The target was an ACAD9/ACADV-like C-terminal domain-containing protein from a Verrucomicrobiota bacterium.

Target sequence: MPVQGDQLRGHARQLGHLIRRFNFAVNRALITYREPILDMQLVQERIANAAMDLFASTCVLSRLDGEIQFARRNGDAAAPDHSAANLFLRQSFRRIRGFLAGLTNNDDKSVLATADSCLVEPHS

Starting nanobody, numbered sequentially along the chain like the target: DVQLQASGGGSVQAGGSLRLSCVASQNLLTFILVGWYRQVPGSQRERVALIFFGNIFYAGSVEGRFTISRDNAKNSIYLQMNNLKPEDSAVYYCRAGGRRTYWGQGTQVTVSS

Predicted complex (target, then binder):
Amino acid sequence: MPVQGDQLRGHARQLGHLIRRFNFAVNRALITYREPILDMQLVQERIANAAMDLFASTCVLSRLDGEIQFARRNGDAAAPDHSAANLFLRQSFRRIRGFLAGLTNNDDKSVLATADSCLVEPHS
Amino acid sequence: DVQLQASGGGSVQAGGSLRLSCVASQNLLTFILVGWYRQVPGSQRERVALIFFGNIFYAGSVEGRFTISRDNAKNSIYLQMNNLKPEDSAVYYCRAGGRRTYWGQGTQVTVSS
């Protein structure tokens, strides 16, 4: 499919939407949890992972854009295969959506309670 | 592996000022939470001042007297402590968090009347 510019624009649009969703979700988590968020390591981890994937996706997209522009300027019929970049971006966007959905809707209290129960019982 | 080096503690008379510094071995932009805690012997470590995604939190006992800041270019976190009181005496620890939480070794602050 010779629509590399269309895929680039689609990725850029999705990345922009995810950046806005990230900002909204983090602010909502702050309002929901208030100061206790400072001790909620599982929530903090999800935010950090989403931020890292957003940053990595921005870098991949910027590199892809540069490669497409370089090929256009030089009339290169052997333009690089972008399938790996496209796969990474799809997977990254999926991970980001999962992390953001889990900021306020998660099982953290149950996970922590289960882990505490396991640690208390090893010698009884 | 991230290392945090805290400094700037010392002895000062009540009403005085100190500035604490904490230098990270890794880019501060990889952390979503940075800040300062303190501990008096026999007590639990307590939050003093934290930056969480640009939102600043202060303990009520230090609000208006302490100012937290960061310098991303120097990978440093600062705590400006003004109008110090004897009850501010403690070991101060810097914290950086994200996927993991890291602590500095601490720096002693002693305020005498």

All structures and binding outcomes here were computational predictions, and none was measured.

The first mutant carried the replacement F to Y at position 57, in the nanobody's CDR2, where the phenylalanine lay against target E35 and L38. Its predicted effect was to leave binding as it was, and the parent sequence was retained. Tyrosine kept both contacts, although binder L33 lost touch with target L38. The shared aromatic ring probably did the work, with the hydroxyl adding little.

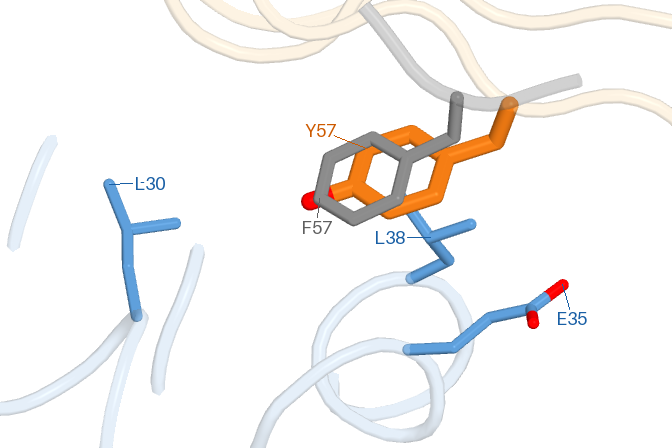
F to Y at position 57 near target L30, E35 and L38, with the old side chain in gray, the new one in orange and target residues in blue. Here and below, any dashes link polar atoms that lie close in one sampled model; a bond that most other predictions lack is treated as absent in the text.

The next mutant changed G to S at position 97, a CDR3 site with no lasting contact with the target. It probably bound about as well as the parent sequence, and was not kept. Serine only grazed target Q44, while binder R99 lost its packing against target N49. There seemed to be room for a small side chain, but little for it to grip.

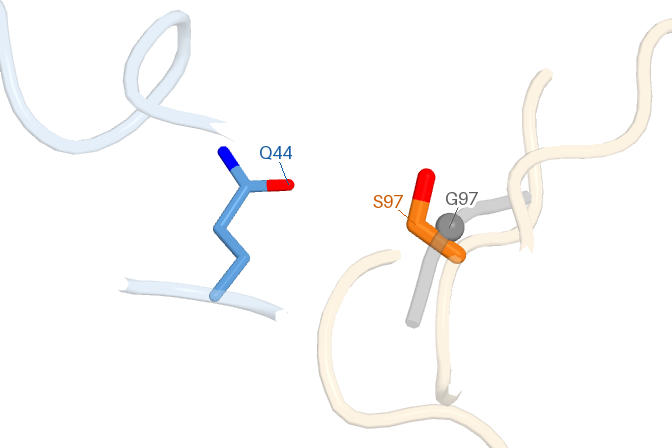
G to S at position 97, beside target Q44.

Replacing F with L at position 57 removed the ring that met target E35 and L38. Predicted binding was greatly weakened relative to the parent sequence, and the mutant was discarded. No reliable bound arrangement emerged. Since tyrosine had been tolerated and leucine is also hydrophobic, the site appeared to need the broad, flat face of an aromatic ring.

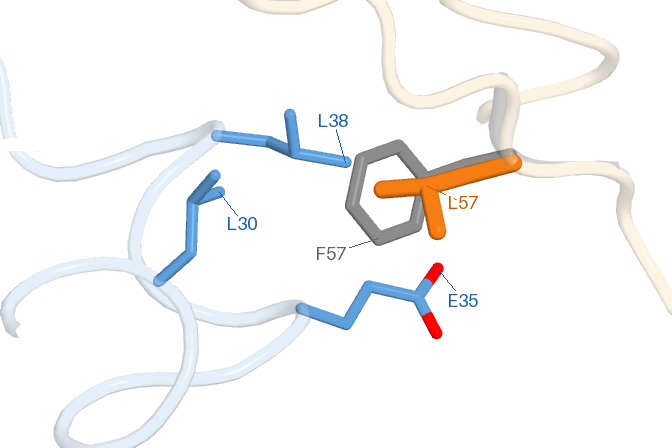
F to L at position 57, laid onto the parent's pose near target L30, E35 and L38.

In CDR2, L to M at position 50 altered a side chain that rested against target L38. The modelled effect was to strengthen binding, and this mutant became the parent sequence. Methionine had the same partner as leucine, so the contacts alone did not explain the gain. Its longer, unbranched chain may have settled more comfortably around target L38.

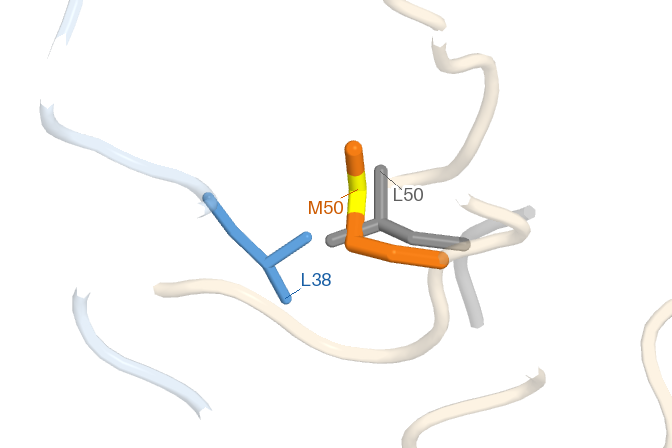
L to M at position 50, beside target L38.

The replacement T to N at position 101 changed a CDR3 residue that hydrogen-bonded to target Q41. This mutant was expected to bind about equally well, so the parent sequence stood. Asparagine made a hydrogen bond to the same glutamine, suggesting that an amide could serve here as well as a hydroxyl.

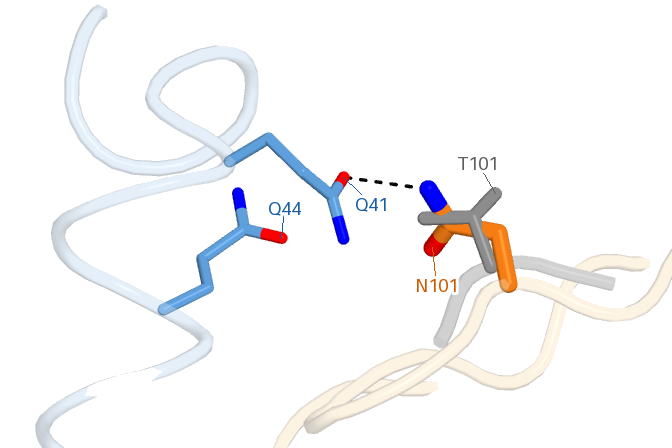
T to N at position 101, near target Q41 and Q44.

One mutant combined I to L at position 32, F to A at position 53 and G to S at position 97. In the parent sequence, I32 of CDR1 contacted target Q44, I47 and A48, F53 of CDR2 contacted target F22, V26 and I47, and G97 had no regular partner. Computed binding was weakened, and the set was dropped.

Leucine reached only target I47, alanine just brushed target V26 and L30, and serine found no partner. The hydrogen bonds from binder R95 to the target L38 backbone and from binder T101 to target Q41 also disappeared. Thinner hydrophobic packing was a plausible cause, though no single replacement could be blamed.

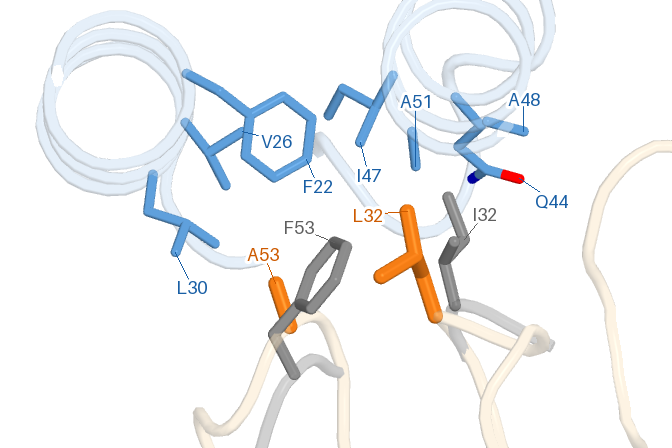
I to L at position 32 and F to A at position 53, near target F22, V26, L30, Q44, I47 and A48.

With T to H at position 101, a ring took the place of the hydroxyl that bonded to target Q41. The predicted effect on binding was negligible, and the parent sequence stayed. Histidine leaned against target Q41 and Q44 without that hydrogen bond, and binder R95 lost its own bond to target Q44. The new packing may have roughly offset the lost polar contacts.

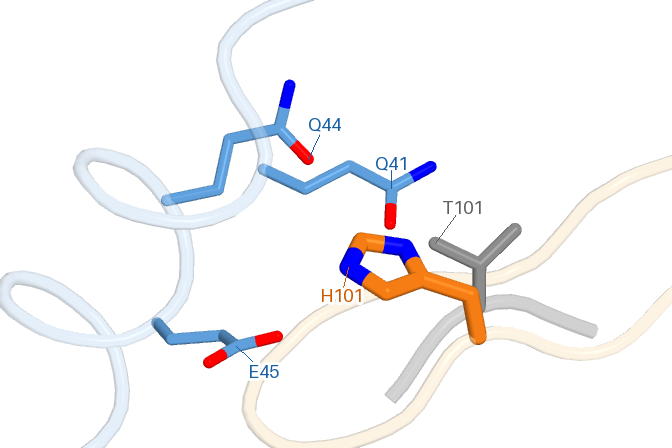
T to H at position 101, near target Q41, Q44 and E45.

Another mutant joined I to T at position 32, Y to I at position 58 and G to D at position 98. Binder I32 had lain against target Q44, I47 and A48, Y58 had no consistent contact, and the backbone of G98 had hydrogen-bonded to target Q41. The mutant probably bound far worse and was rejected.

It could not be placed on the target with confidence. Threonine made a hydrophobic contact more polar, and aspartate both restricted a flexible backbone and added negative charge facing an acidic surface. Either might have hurt, but their effects could not be separated from each other or from the change at position 58.

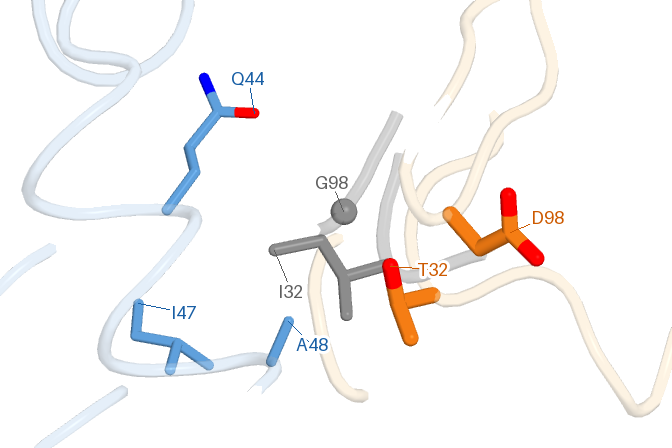
I to T at position 32 and G to D at position 98, near target Q44, I47 and A48.

In CDR3, R to L at position 99 replaced an arginine that stretched over target A48, N49 and M52 and hydrogen-bonded to N49. Predicted binding fell relative to the parent sequence, which was retained. Leucine still met target A48 and M52 and also touched E45, but lost N49 entirely. Arginine probably suited this mixed surface because it offered both a hydrocarbon stem for packing and a polar tip for bonding.

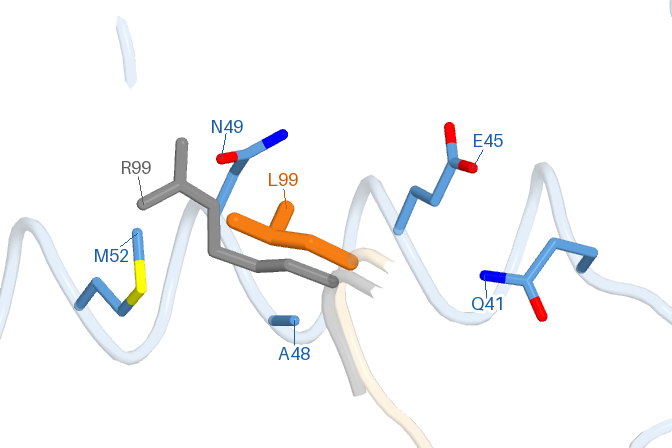
R to L at position 99, near target E45, A48, N49 and M52.

The following mutant carried I to S at position 32, F to E at position 57 and R to I at position 99. The original residues had contacted, respectively, target Q44, I47 and A48; target E35 and L38; and target A48, N49 and M52. The computed effect was to weaken binding severely, and none was kept.

No dependable complex was obtained. Serine offered less hydrophobic surface, glutamate put a negative charge where the ring had met target E35, and isoleucine had no polar tip for target N49. Each was a reasonable suspect, but this mutant could not rank them.

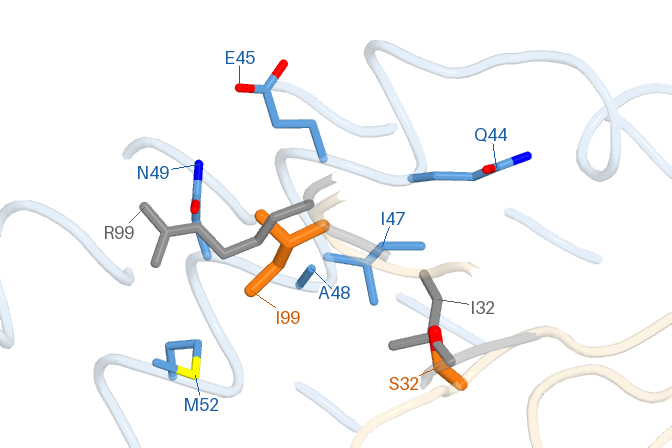
R to I at position 99 and I to S at position 32, laid onto the parent's pose near target Q44, I47, A48, N49 and M52.

Next came L to N at position 33, F to M at position 57 and G to T at position 98. In the parent sequence, L33 of CDR1 touched target Q44, F57 touched target E35 and L38, and the G98 backbone bonded to target Q41. This mutant was expected to bind far worse and was set aside.

Its position on the target was uncertain, so new contacts could not be assigned. The result agreed with a need for a ring at position 57, although the polar residue at 33 or the loss of glycine's flexibility at 98 could also have contributed.

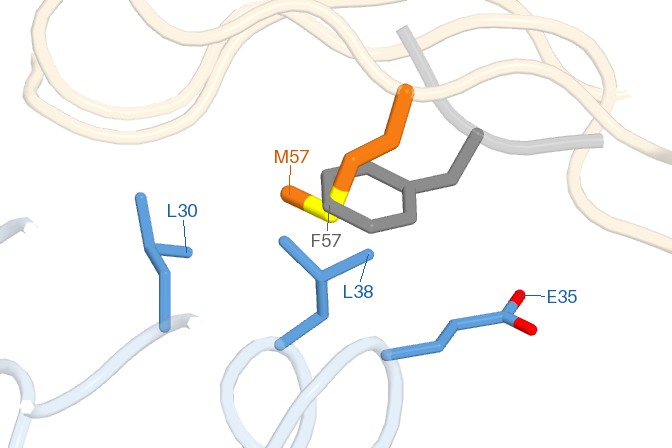
F to M at position 57, near target L30, E35 and L38.

The replacement R to L at position 95 removed a CDR3 arginine that hydrogen-bonded to target Q44 and to the backbone of target L38. Modelled binding was weaker than for the parent sequence, which remained in place. Leucine made no sustained contact with the target, and binder I32 slipped away from target A48. A shorter, nonpolar side chain could not form those bonds and apparently supplied nothing in exchange.

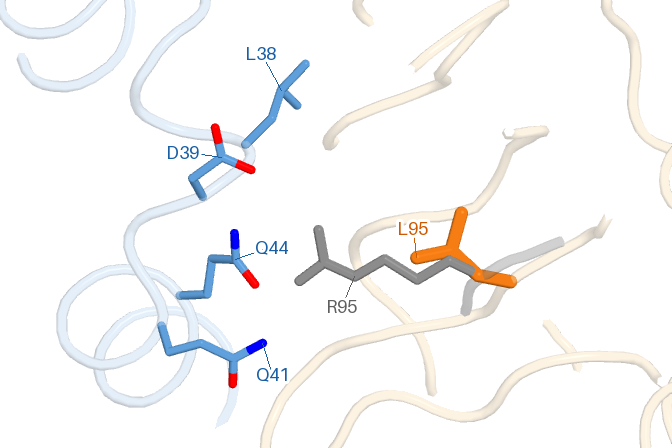
R to L at position 95, near target L38, D39, Q41 and Q44.

A further mutant combined I to V at position 32, G to S at position 97 and T to H at position 101. Binder I32 had contacted target Q44, I47 and A48, G97 had been without a partner, and T101 had bonded to target Q41. Together the replacements were predicted to strengthen binding, and all three entered the parent sequence.

Valine preserved the isoleucine's contacts, serine grazed target Q44, and histidine rested against target Q41 while hydrogen-bonding to E45. Binder F52 also reached target I47. Binder R95 lost its bonds to target L38 and Q44, so these were evidently dispensable in this setting. The serine and histidine had each made little difference in earlier mutants, but valine was never tried alone. The gain could therefore have come from valine or from the combination, perhaps through a small shift in how the loops sat.

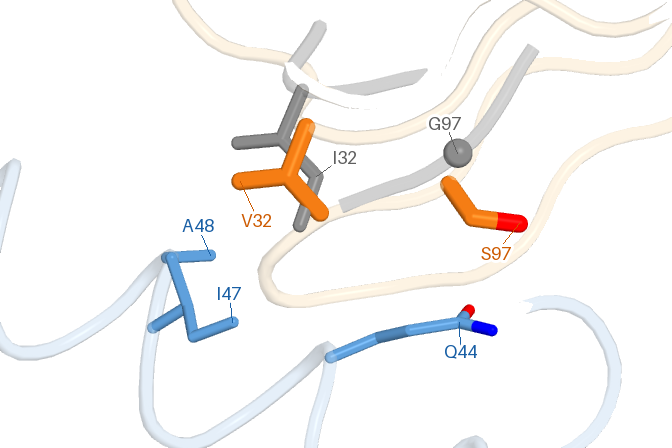
I to V at position 32 and G to S at position 97, near target Q44, I47 and A48.

In CDR1, T to L at position 30 enlarged a residue that only skimmed target M52. The mutant probably bound about as well as the parent sequence and was not adopted. Leucine made fuller contact with the methionine, a chemically sensible pairing, but the site may have been too peripheral to matter.

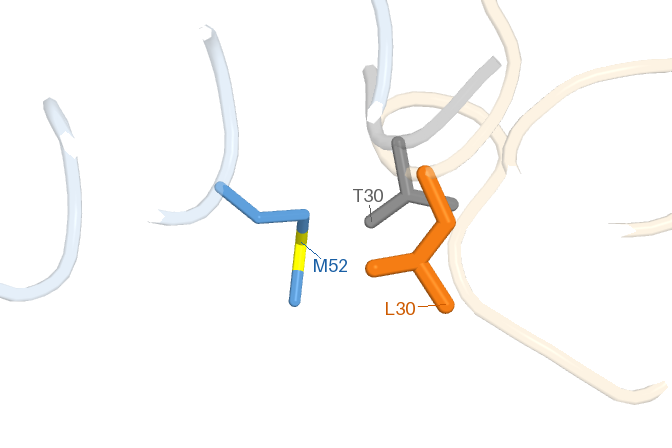
T to L at position 30, beside target M52.

Changing F to V at position 52 shrank a CDR2 side chain that lay among target L30, I37, L38 and I47. Predicted binding dropped sharply relative to the parent sequence, and the replacement was rejected. Valine kept target L30 and L38 but reached neither I37 nor I47, and neighboring binder F53 lost target I47 as well. The large ring had probably filled a hydrophobic hollow that valine was too small to span.

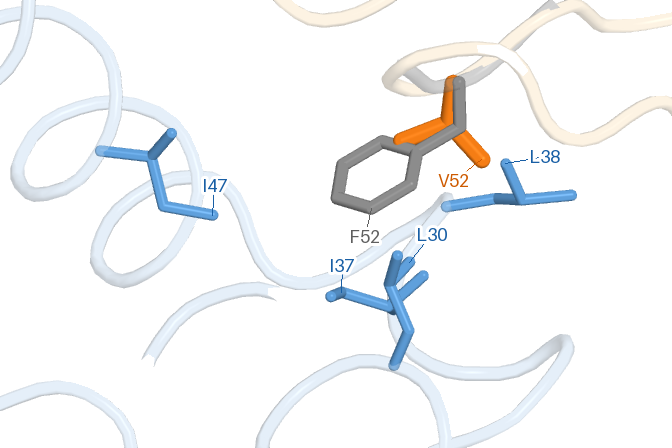
F to V at position 52, near target L30, I37, L38 and I47.

The replacement F to L at position 53 changed the adjacent ring, which contacted target F22, V26 and I47. Its computed effect was to strengthen binding, and this mutant became the parent sequence.

Leucine held on to target V26 and I47 but gave up F22. Binder H101 gained packing against target E45, while binder F52 lost target I47. These exchanges did not clearly account for the improvement. A medium-sized hydrophobic residue may simply have fitted better, while still providing bulk that alanine had lacked in the earlier combination.

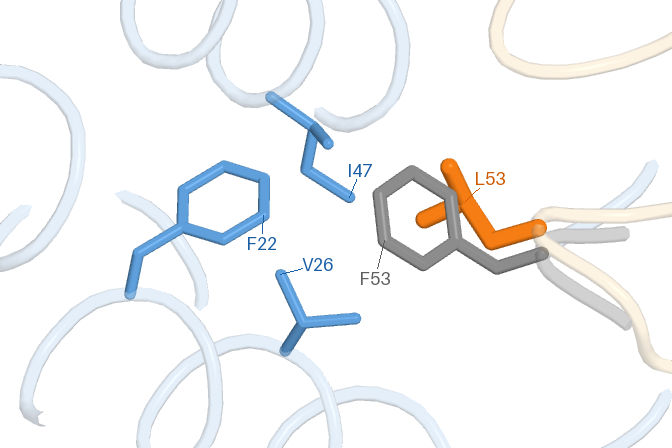
F to L at position 53, near target F22, V26 and I47.

F to Y at position 57 was then tried in the new parent sequence, where the phenylalanine still met target E35 and L38. The mutant was expected to bind about equally well, and phenylalanine was retained. Tyrosine again kept both contacts, supporting the inference that either ring could serve.

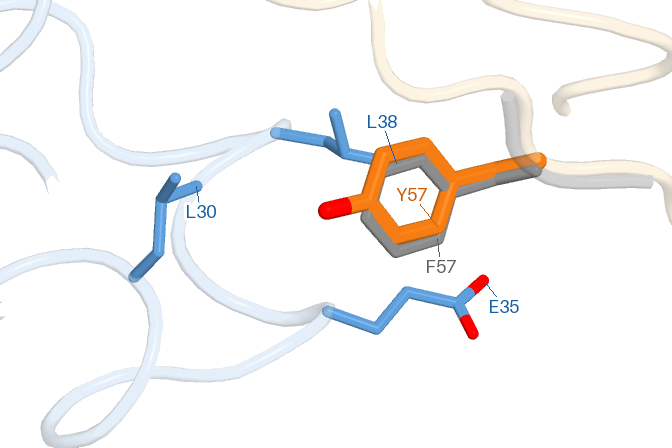
F to Y at position 57 in the updated parent, near target L30, E35 and L38.

Another mutant brought together V to I at position 32, M to I at position 50 and R to T at position 95. Binder V32 had touched target Q44, I47 and A48, M50 had touched target L38, and R95 by now only brushed target Q41. Predicted binding was weakened, so the parent sequence stood.

Both isoleucines kept their predecessors' partners, whereas threonine had no stable contact. Binder Y37 gained a hydrogen bond to target D39, but binder F57 lost target E35 and binder R99 lost target A48. Altered side-chain shapes may have disturbed the fit, or the arginine's charge may have been useful near the acidic target surface. The mutant did not distinguish these possibilities.

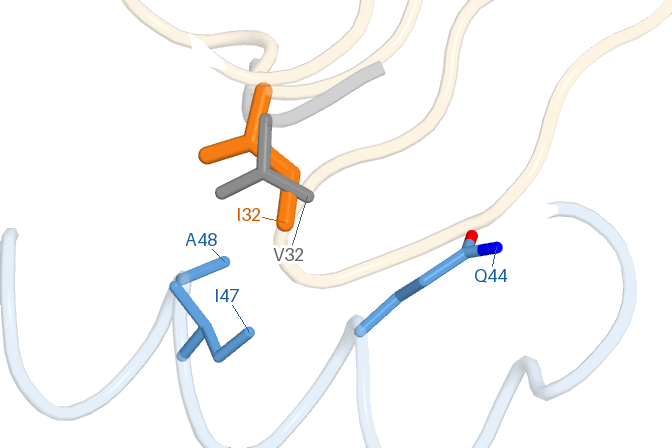
V to I at position 32, near target Q44, I47 and A48.

T to L at position 30 was also revisited, in a parent sequence whose threonine had no persistent contact with the target. The modelled effect was to leave binding as it was, and threonine stayed. Leucine once more lay against target M52, which again suggested that this extra contact contributed little.

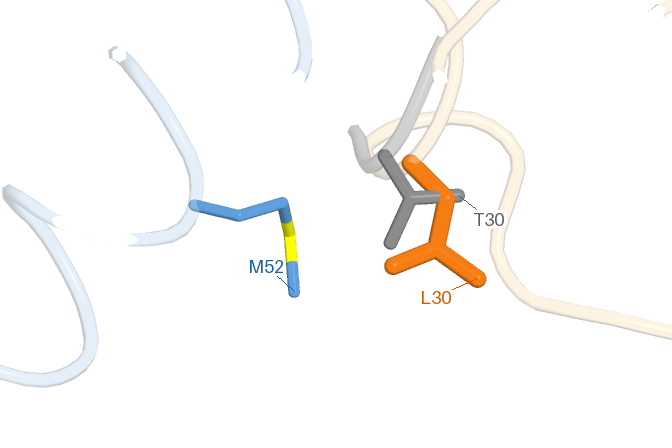
T to L at position 30 in the updated parent, beside target M52.

The best design overall carried I to V at position 32, L to M at 50, F to L at 53, G to S at 97 and T to H at 101. It was predicted to bind far better than the starting nanobody, with a confidently modelled interface.

Final sequence: DVQLQASGGGSVQAGGSLRLSCVASQNLLTFVLVGWYRQVPGSQRERVAMIFLGNIFYAGSVEGRFTISRDNAKNSIYLQMNNLKPEDSAVYYCRASGRRHYWGQGTQVTVSS

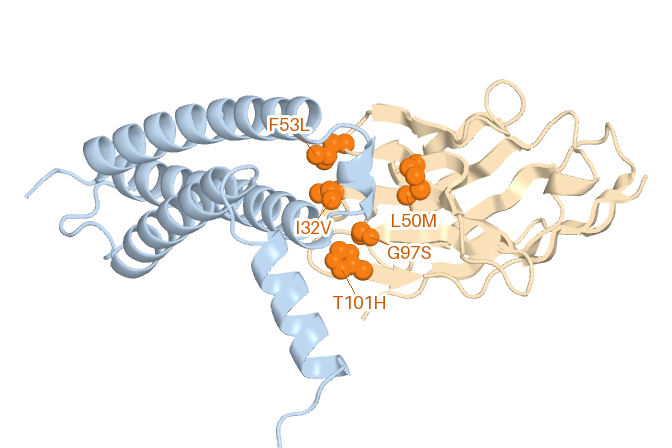
The whole final complex, with the target in pale blue, the binder in pale orange and side chains that differ from the start as orange spheres.

The predictions favored a binder that covered the hydrophobic patch formed by V26, L30, I37, L38 and I47 on the target's helices. This called for a large residue such as phenylalanine at binder position 52 and an aromatic ring, phenylalanine or tyrosine, at 57. Methionine was preferred to leucine at 50, joining binder L33 against target L38, and leucine was preferred to phenylalanine at 53. At position 32, the beta-branched hydrophobic residues valine and isoleucine both covered target Q44, I47 and A48, with valine present in the best design.

Around that patch, the predictions favored long or polar side chains. Framework R47 of the binder formed salt bridges with target E35 and D39, although it was never varied. Binder R99 combined packing with a hydrogen bond to target N49, and arginine was also worth keeping at 95, even though its contacts shifted. Position 101 accepted threonine, asparagine or histidine beside target Q41, with histidine also bonding to target E45 in the best design.

The changes to avoid, by these predictions, were shrinking binder F52, removing the ring at 57 and exchanging R95 or R99 for leucine. Polar residues at 32 or 33 and replacements of G98 were suspect, but appeared only in combinations. Added contact with target M52 from position 30 brought no predicted benefit, so fit within the central patch seemed to matter more than extending its edge.